# Nanobody design against a Nostocales histidine kinase

Target, a histidine kinase from Nostocales: MQDVLALQGIQVLVVDDDADNLELITFILEQSGAIVTSVSSAEEALQLLYQTQPDLLIADVGMPRMDGYTFLRQVRALPPKQGGQVPAIALTAYAGEIDRQKALAVGFQLHIPKPIDPETLVDAIAQIIKQTNLEKP

Starting nanobody, numbered sequentially along the chain: EVQLLESGGGLVQPGGSLRLSCAASGRTFGITAMAWFRQAPGKERELVSEIILESIINYADSVKGRFTISRDNSKNTLYLQMNSLKPEDTAVYYCNALQRFGLLINTYWGQGTLVTVSS

Folding the sequences together gives this model.
Amino acid sequence: MQDVLALQGIQVLVVDDDADNLELITFILEQSGAIVTSVSSAEEALQLLYQTQPDLLIADVGMPRMDGYTFLRQVRALPPKQGGQVPAIALTAYAGEIDRQKALAVGFQLHIPKPIDPETLVDAIAQIIKQTNLEKP
Amino acid sequence: EVQLLESGGGLVQPGGSLRLSCAASGRTFGITAMAWFRQAPGKERELVSEIILESIINYADSVKGRFTISRDNSKNTLYLQMNSLKPEDTAVYYCNALQRFGLLINTYWGQGTLVTVSS
Repeated sequence: MQDVLALQGIQVLVVDDDADNLELITFILEQSGAIVTSVSSAEEALQLLYQTQPDLLIADVGMPRMDGYTFLRQVRALPPKQGGQVPAIALTAYAGEIDRQKALAVGFQLHIPKPIDPETLVDAIAQIIKQTNLEKP
Repeated sequence: EVQLLESGGGLVQPGGSLRLSCAASGRTFGITAMAWFRQAPGKERELVSEIILESIINYADSVKGRFTISRDNSKNTLYLQMNSLKPEDTAVYYCNALQRFGLLINTYWGQGTLVTVSS
């Protein structure tokens, strides 16, 4: 039982083409106090990123049409005022070192393999928010 | 602190070829990915091709088989060989570099070089 809301008020945009993954991630993050917006495509996520300016982005890298690596390269091409520097976590079915290095190289702060460990995900988000100084009072 | 300077653009007939160059200078340590983007008149900037970690290469579907991205041994110059050019390839081509220091991500752009493909 968690007795501290580690992500209270943190706005997270989650993009994953698998509805079950979106539901699981949303549940994990909301239990820790986050405000979650979830979308099923990279194209929709790019539109929302500009409009909503989330504190954190979580993206599945295995999406159809525009994978998460290509998606983040397009995010990083945006000006900072349009979300181009948003902290980002990659989720992937592949835990290999090459996959981790690729995610980091395209601008994700962290690479987290599936299946998702709730405590690991929450701790990673809290640490990234603290270190990037995007934590809200 | 990283400067990117593109060259090699110009006017070419359909079916022709051009080779773009992007010279990187300054504090280039920590660059993990380099890319070519392009922006046609009235359109949004789009990714054309990229090299990630000096070995992972991707191309937009519209240029696959016609364009070849490469980087020299010094890692200071990025190239784009563009063959079988079409009028729809007309755009300003931008060099892009992504630099990582821990959790800090820096993004750099060149000023762009114009490619015009016209009869």

Every structure and binding outcome here is a computed prediction, with no measurement behind it.

## Design 1

Problem: The binder's Met34 grazes target Arg73, while its Arg100 hydrogen-bonds to the target backbone at Leu104 and Phe108. What happens with tyrosine in place of both Met34 and Arg100?

Solution: Predicted affinity falls, and no reliable pose emerges. Tyrosine probably cannot replace arginine's several hydrogen-bond donors, though either substitution could be responsible.

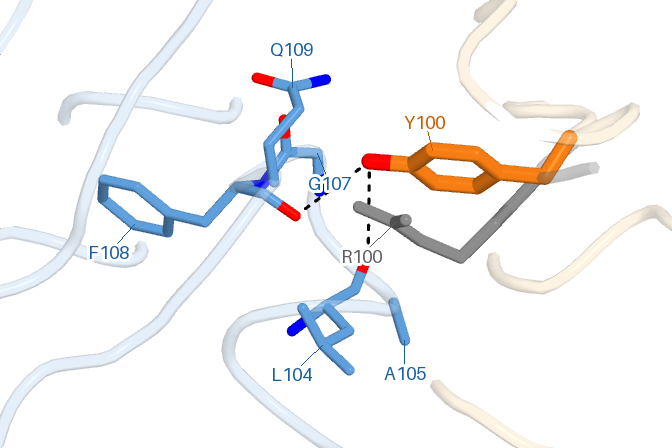
Tyrosine (orange) in place of Arg100 (gray), with target residues in blue, including Leu104 and Phe108. Dashes in these pictures mark polar contacts in a single prediction; the text counts only contacts that most of the models share.

## Design 2

Problem: The binder takes leucine in place of Ala33, proline in place of Leu53 and arginine in place of Ile105. The old residues respectively brush target Arg73 and Ala105, contact Gln101 and Ala105, and cover Gly107. How does it fare?

Solution: The predicted loss is large, and the pose is uncertain. Proline may distort CDR2, and charged arginine may suit the Gly107 surface poorly.

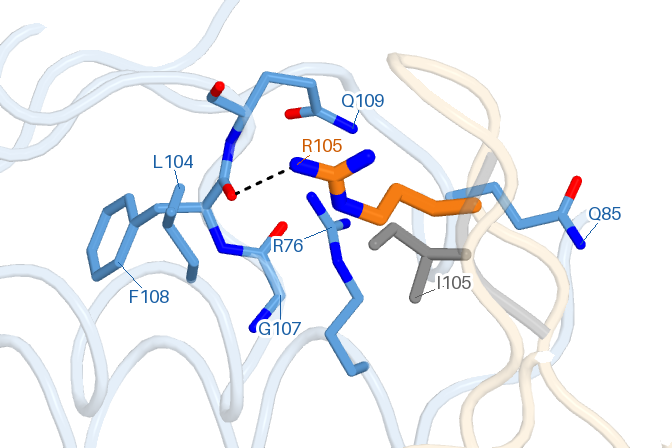
Arginine in place of Ile105, near target Arg76 and Gly107.

## Design 3

Problem: Asn58, in the binder's CDR2, has no steady target contact. Does phenylalanine in place of Asn58 matter?

Solution: It brings a predicted loss and leaves no dependable pose. The contacts do not explain why.

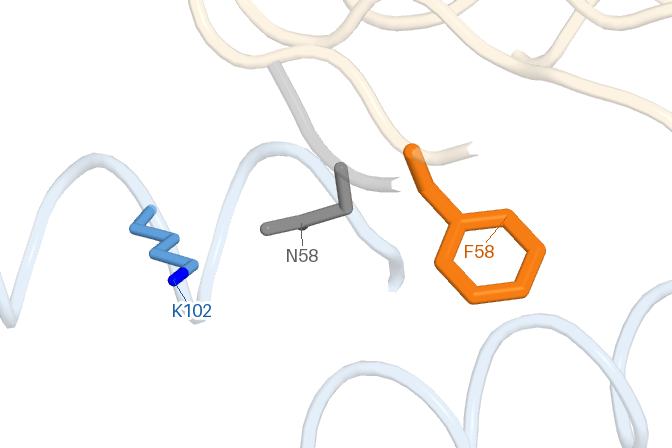
Phenylalanine in place of Asn58, with target Lys102.

## Design 4

Problem: In CDR3, Leu98 rests against target Arg76 and Val106, Ile105 covers target Gly107, and Thr107 skims target Arg76 and Gln85. What follows from isoleucine in place of Leu98, histidine in place of Ile105 and glutamine in place of Thr107?

Solution: Predicted affinity falls sharply, and the binder cannot be placed reliably. Altered branching and added polarity may spoil the loop's packing.

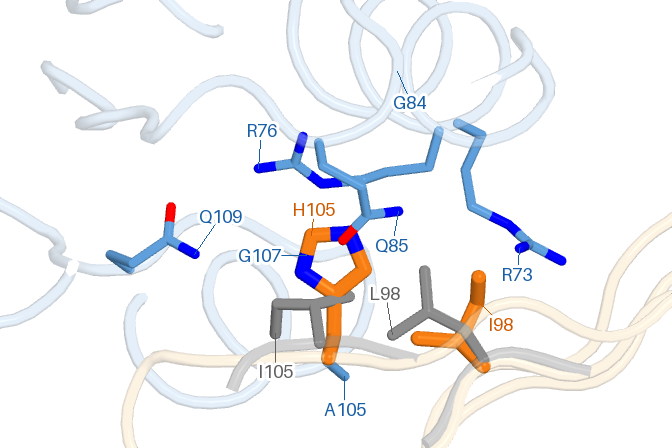
Isoleucine in place of Leu98 and histidine in place of Ile105, overlaid on the earlier pose beside target Arg76 and Gly107.

## Design 5

Problem: Facing the same target patch of Arg76, Val106 and Gly107, what about phenylalanine in place of Leu98 and asparagine in place of Ile105?

Solution: A large predicted loss follows, with no trustworthy pose. The ring may be too bulky, or the amide too polar, for a surface previously covered by aliphatic side chains.

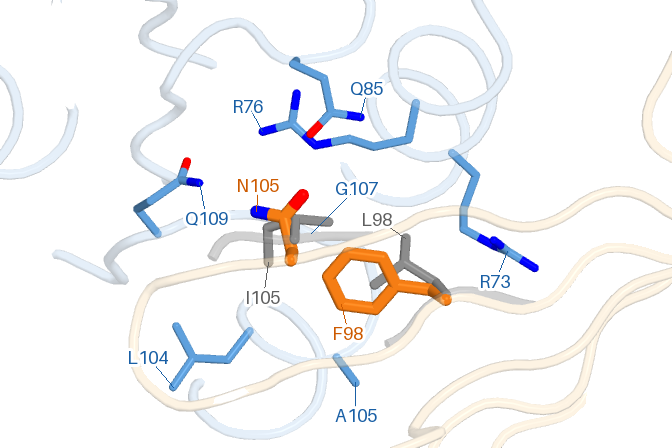
Phenylalanine in place of Leu98 and asparagine in place of Ile105, overlaid on the earlier pose near target Arg76 and Gly107.

## Design 6

Problem: Phe29, in CDR1, makes no lasting contact with the target. What does serine in place of Phe29 do?

Solution: Predicted affinity rises, making this the best design so far, and Ser29 is carried forward. Serine makes no steady contact either, so the effect may be indirect, perhaps through loop shape.

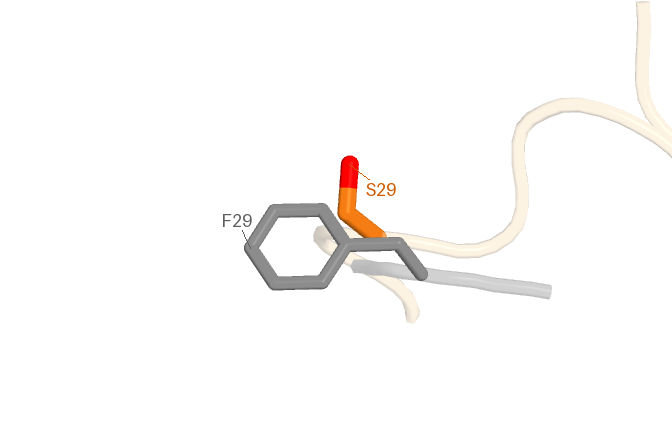
Serine in place of Phe29, with no target residue close enough to show.

## Design 7

Problem: The binder takes glutamine in place of Ala35, tryptophan in place of Leu98 and serine in place of Arg100. Ala35 grazes target Arg73, Leu98 meets target Arg73, Arg76 and Val106, and Arg100 bonds to the target backbone at Leu104, Phe108 and Gln109. What results?

Solution: Predicted affinity falls steeply, leaving the pose unresolved. Serine is probably too short for those bonds, and the two larger residues may crowd target Arg73.

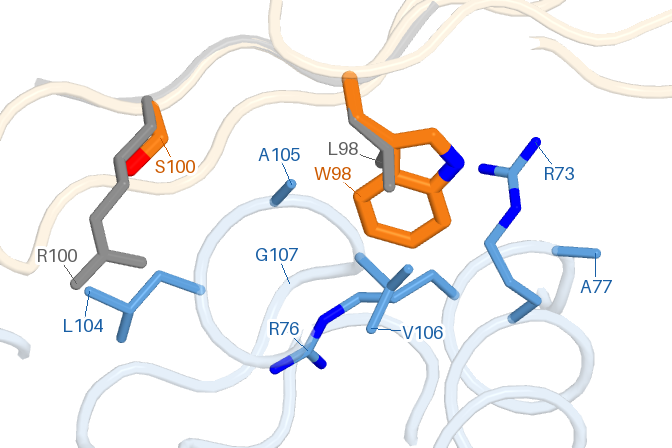
Tryptophan in place of Leu98 and serine in place of Arg100, overlaid on the earlier pose by target Arg73, Arg76 and Leu104.

## Design 8

Problem: In CDR3, Phe101 has no steady target contact, while Thr107 now hydrogen-bonds to target Gln85. How do tyrosine in place of Phe101 and valine in place of Thr107 fare?

Solution: They give a predicted gain, and both are kept. Tyr101 stays out of steady contact, and Val107 only brushes target Arg76 and Gln85. The hydrogen bond seems dispensable, but the contacts do not account for the gain.

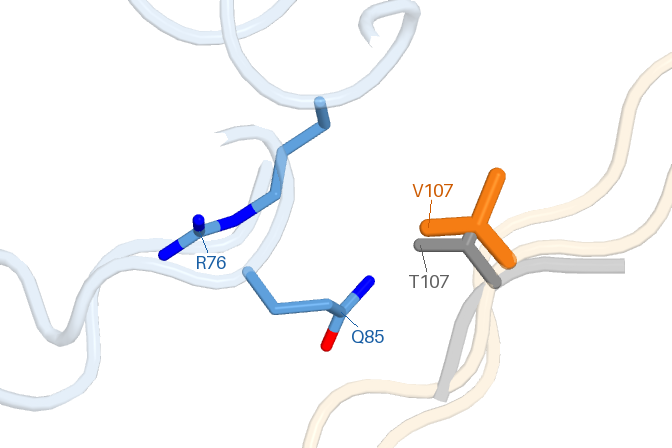
Valine in place of Thr107, beside target Arg76 and Gln85.

## Design 9

Problem: Consider aspartate in place of Ser55, threonine in place of Ile57 and lysine in place of Asn106. None of these binder positions steadily touches the target. Does anything change?

Solution: Predicted affinity rises, and all three join the best design so far. They still lack steady contacts, but binder Leu98 trades target Arg73 for Arg76 and Gly107, suggesting that CDR3 settles differently.

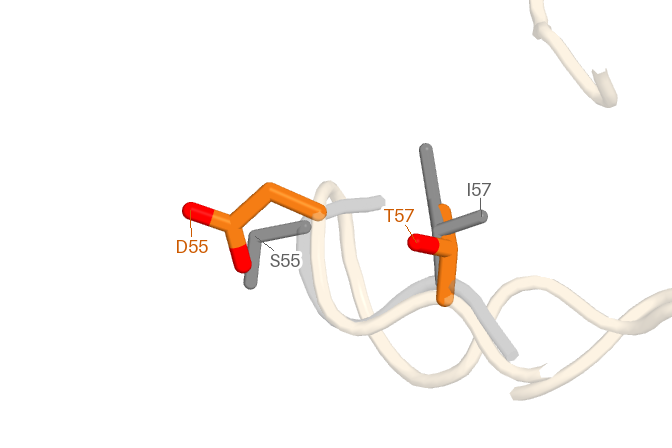
Aspartate in place of Ser55 and threonine in place of Ile57, with no target residue near enough to draw.

## Design 10

Problem: The binder's Leu53 lies against target Gln101 and Ala105, its Arg100 bonds to the target backbone, and its Ile105 covers target Gly107. What about glutamate in place of Leu53, threonine in place of Arg100 and glutamine in place of Ile105?

Solution: The result is a large predicted loss without a credible pose. Two nonpolar contacts turn polar, and threonine probably cannot reach arginine's partners.

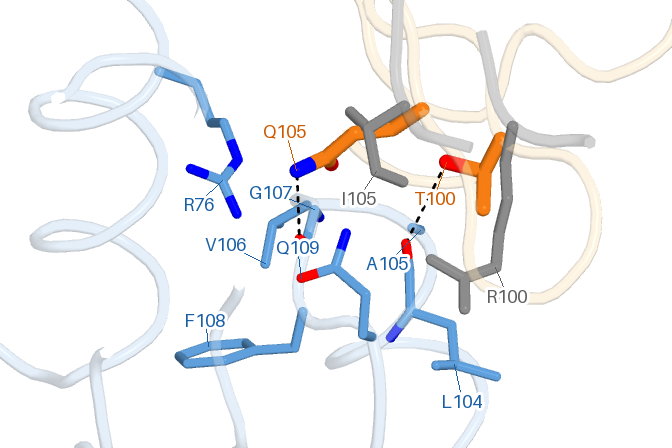
Glutamine in place of Ile105 and threonine in place of Arg100, near target Leu104 and Gly107.

## Design 11

Problem: Binder Thr32 touches target Ala105 and hydrogen-bonds to its backbone, while binder Ala35 and Ile105 sit by target Arg73 and Gly107 respectively. What comes of phenylalanine in place of Thr32, glutamate in place of Ala35 and tyrosine in place of Ile105?

Solution: Predicted affinity falls a long way, and placement is uncertain. All three side chains grow, possibly crowding the interface, and threonine's hydroxyl is gone.

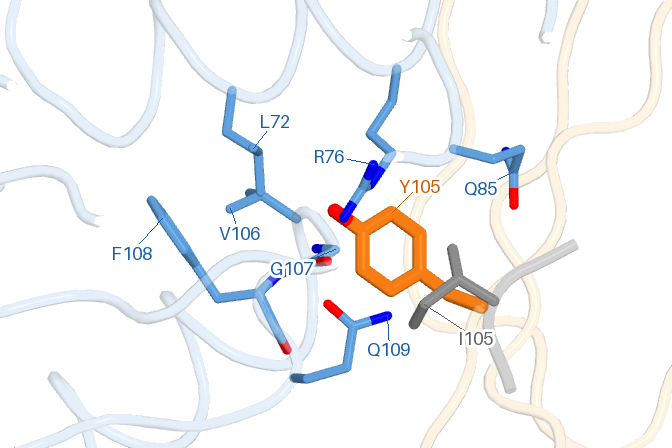
Tyrosine in place of Ile105, overlaid on the earlier pose near target Arg76 and Gly107.

## Design 12

Problem: Binder Thr32 and Arg100 both hydrogen-bond to the target backbone. What is the effect of phenylalanine in place of each?

Solution: There is a large predicted loss and no reliable pose. Phenylalanine's side chain offers backbone carbonyls no hydrogen-bond donor, a likely cost at either position.

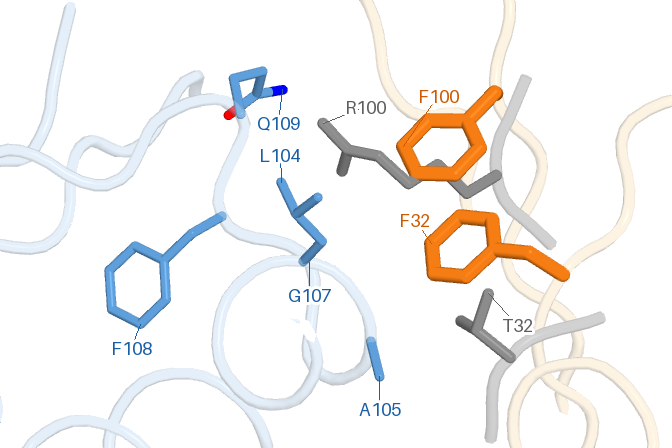
Phenylalanine in place of Arg100 and Thr32, near target Leu104, Ala105 and Phe108.

## Design 13

Problem: Binder Asp55 has no steady contact, Arg100 holds the target backbone, and binder Leu104 grazes target Glu135. What happens with serine in place of Asp55, phenylalanine in place of Arg100 and isoleucine in place of Leu104?

Solution: Predicted affinity falls heavily, with the pose in doubt. Losing arginine's bonds is a plausible cause, though this design does not isolate it.

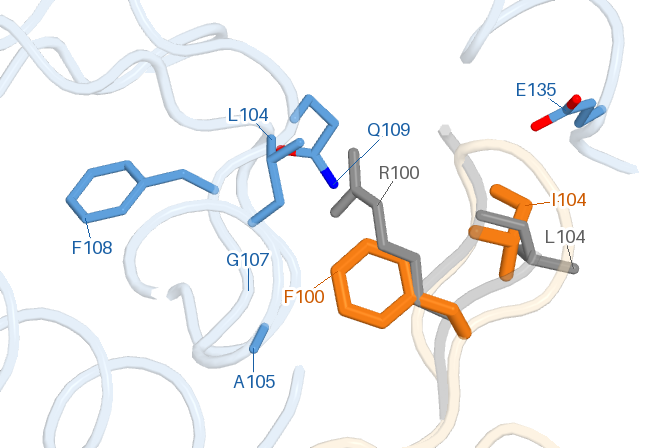
Phenylalanine in place of Arg100 and isoleucine in place of binder Leu104, with target Phe108, Gln109 and Glu135.

## Design 14

Problem: Binder Leu103 contacts target Gln109 and Gln131, and its backbone bonds to the former. How does glutamine in place of Leu103 fare alongside methionine in place of the backbone-bonding Arg100?

Solution: The predicted loss is large. Gln103 keeps leucine's contacts and binder Ile105 gains target Arg76, but Met100 merely rests on target Gly107. With arginine's three backbone partners lost, length alone appears insufficient.

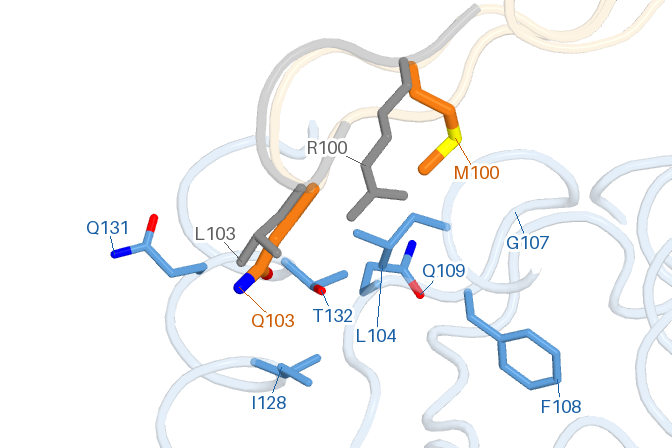
Glutamine in place of Leu103 and methionine in place of Arg100, near target Gly107, Gln109 and Gln131.

## Design 15

Problem: Binder Glu50 forms a salt bridge with target Arg73. What follows from leucine in place of Glu50, with proline in place of Arg100 opposite the target backbone?

Solution: Predicted affinity falls. Leu50 touches target Arg73 without pairing its charge, and Pro100 scarcely reaches target Leu104. Binder Leu47, Asn58 and Leu98 gain contacts with target Gln74, Asp67 and Arg73 respectively, apparently too little compensation.

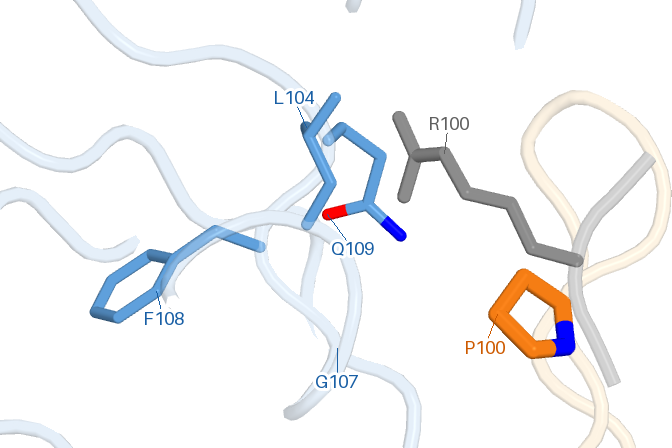
Proline in place of Arg100, near target Leu104 and Phe108.

## Design 16

Problem: Binder Val107 only brushes target Arg76 and Gln85. What does alanine in place of Val107 do?

Solution: It causes a predicted loss. Alanine brushes the same residues, while binder Leu98 trades target Gly107 for Arg73. Valine's extra bulk may help position CDR3.

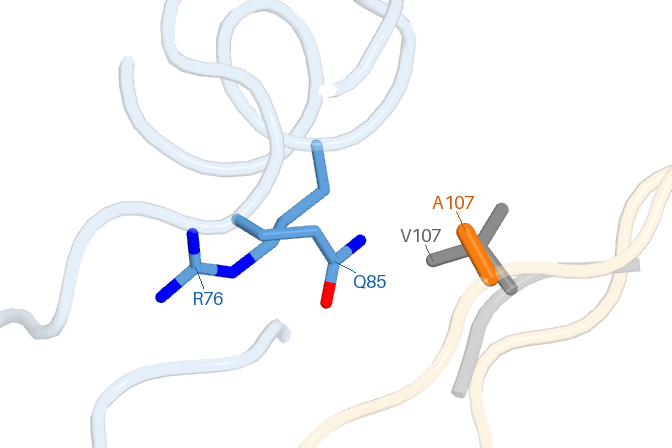
Alanine in place of Val107, beside target Arg76 and Gln85.

## Design 17

Problem: At that same light contact with target Arg76 and Gln85, what about tyrosine in place of Val107?

Solution: Predicted affinity falls sharply. Tyrosine presses against both and hydrogen-bonds to Arg76, and binder Glu50 adds packing against target Arg73. However, binder Leu98 loses target Arg76, and binder Leu103 loses its backbone bond to target Gln109. The ring seems to make its contacts by displacing CDR3.

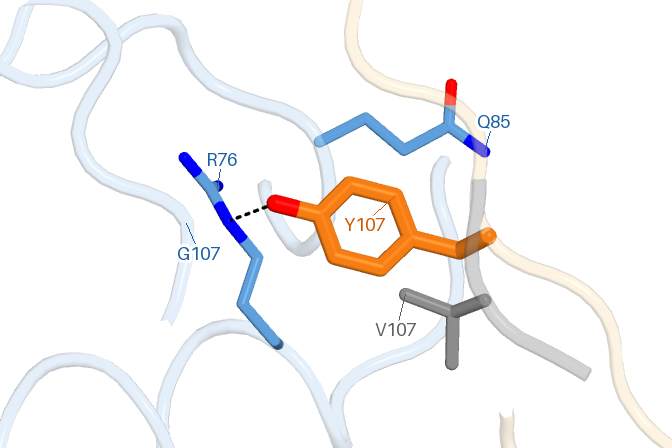
Tyrosine in place of Val107, with target Arg76, Gln85 and Gly107.

## What this target wants

Design 9 is the best overall, a large predicted gain over the start, with a moderately confident modelled interface. It carries Ser29, Asp55, Thr57, Tyr101, Lys106 and Val107.

Final sequence: EVQLLESGGGLVQPGGSLRLSCAASGRTSGITAMAWFRQAPGKERELVSEIILEDITNYADSVKGRFTISRDNSKNTLYLQMNSLKPEDTAVYYCNALQRYGLLIKVYWGQGTLVTVSS

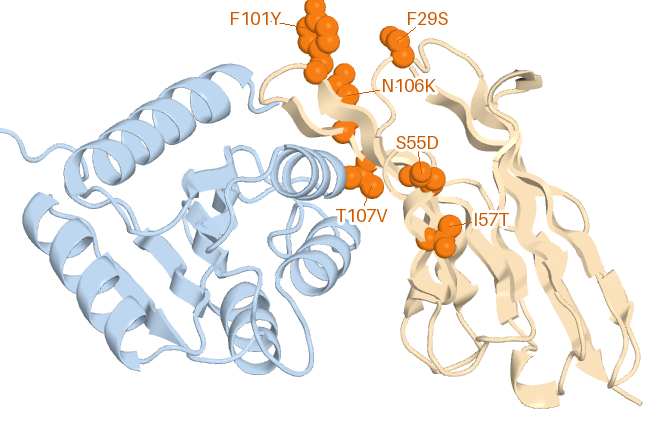
The final complex, with the target pale blue, the binder pale orange and the substituted side chains as orange spheres.

The predictions favor preserving the central contacts, since every gain comes from positions with little or no target contact afterward. The target backbone from Leu104 to Gln109 appears to want hydrogen-bond donors, supplied by the binder's Arg100, Thr32 and Leu103 backbone. Every design replacing Arg100 shows a predicted loss, though always alongside other substitutions. Target Arg73 pairs with the binder's acidic Glu50 and polar Asn96.

Around these bonds, the predictions favor keeping aliphatic side chains at binder positions 52, 53, 98 and 105, with the aromatic Phe37 and Trp109 against target Ala77. At binder position 107, they prefer valine to both alanine and tyrosine. They disfavor phenylalanine at 58, and combinations that put aromatic residues at 98 or polar or bulky ones at 105.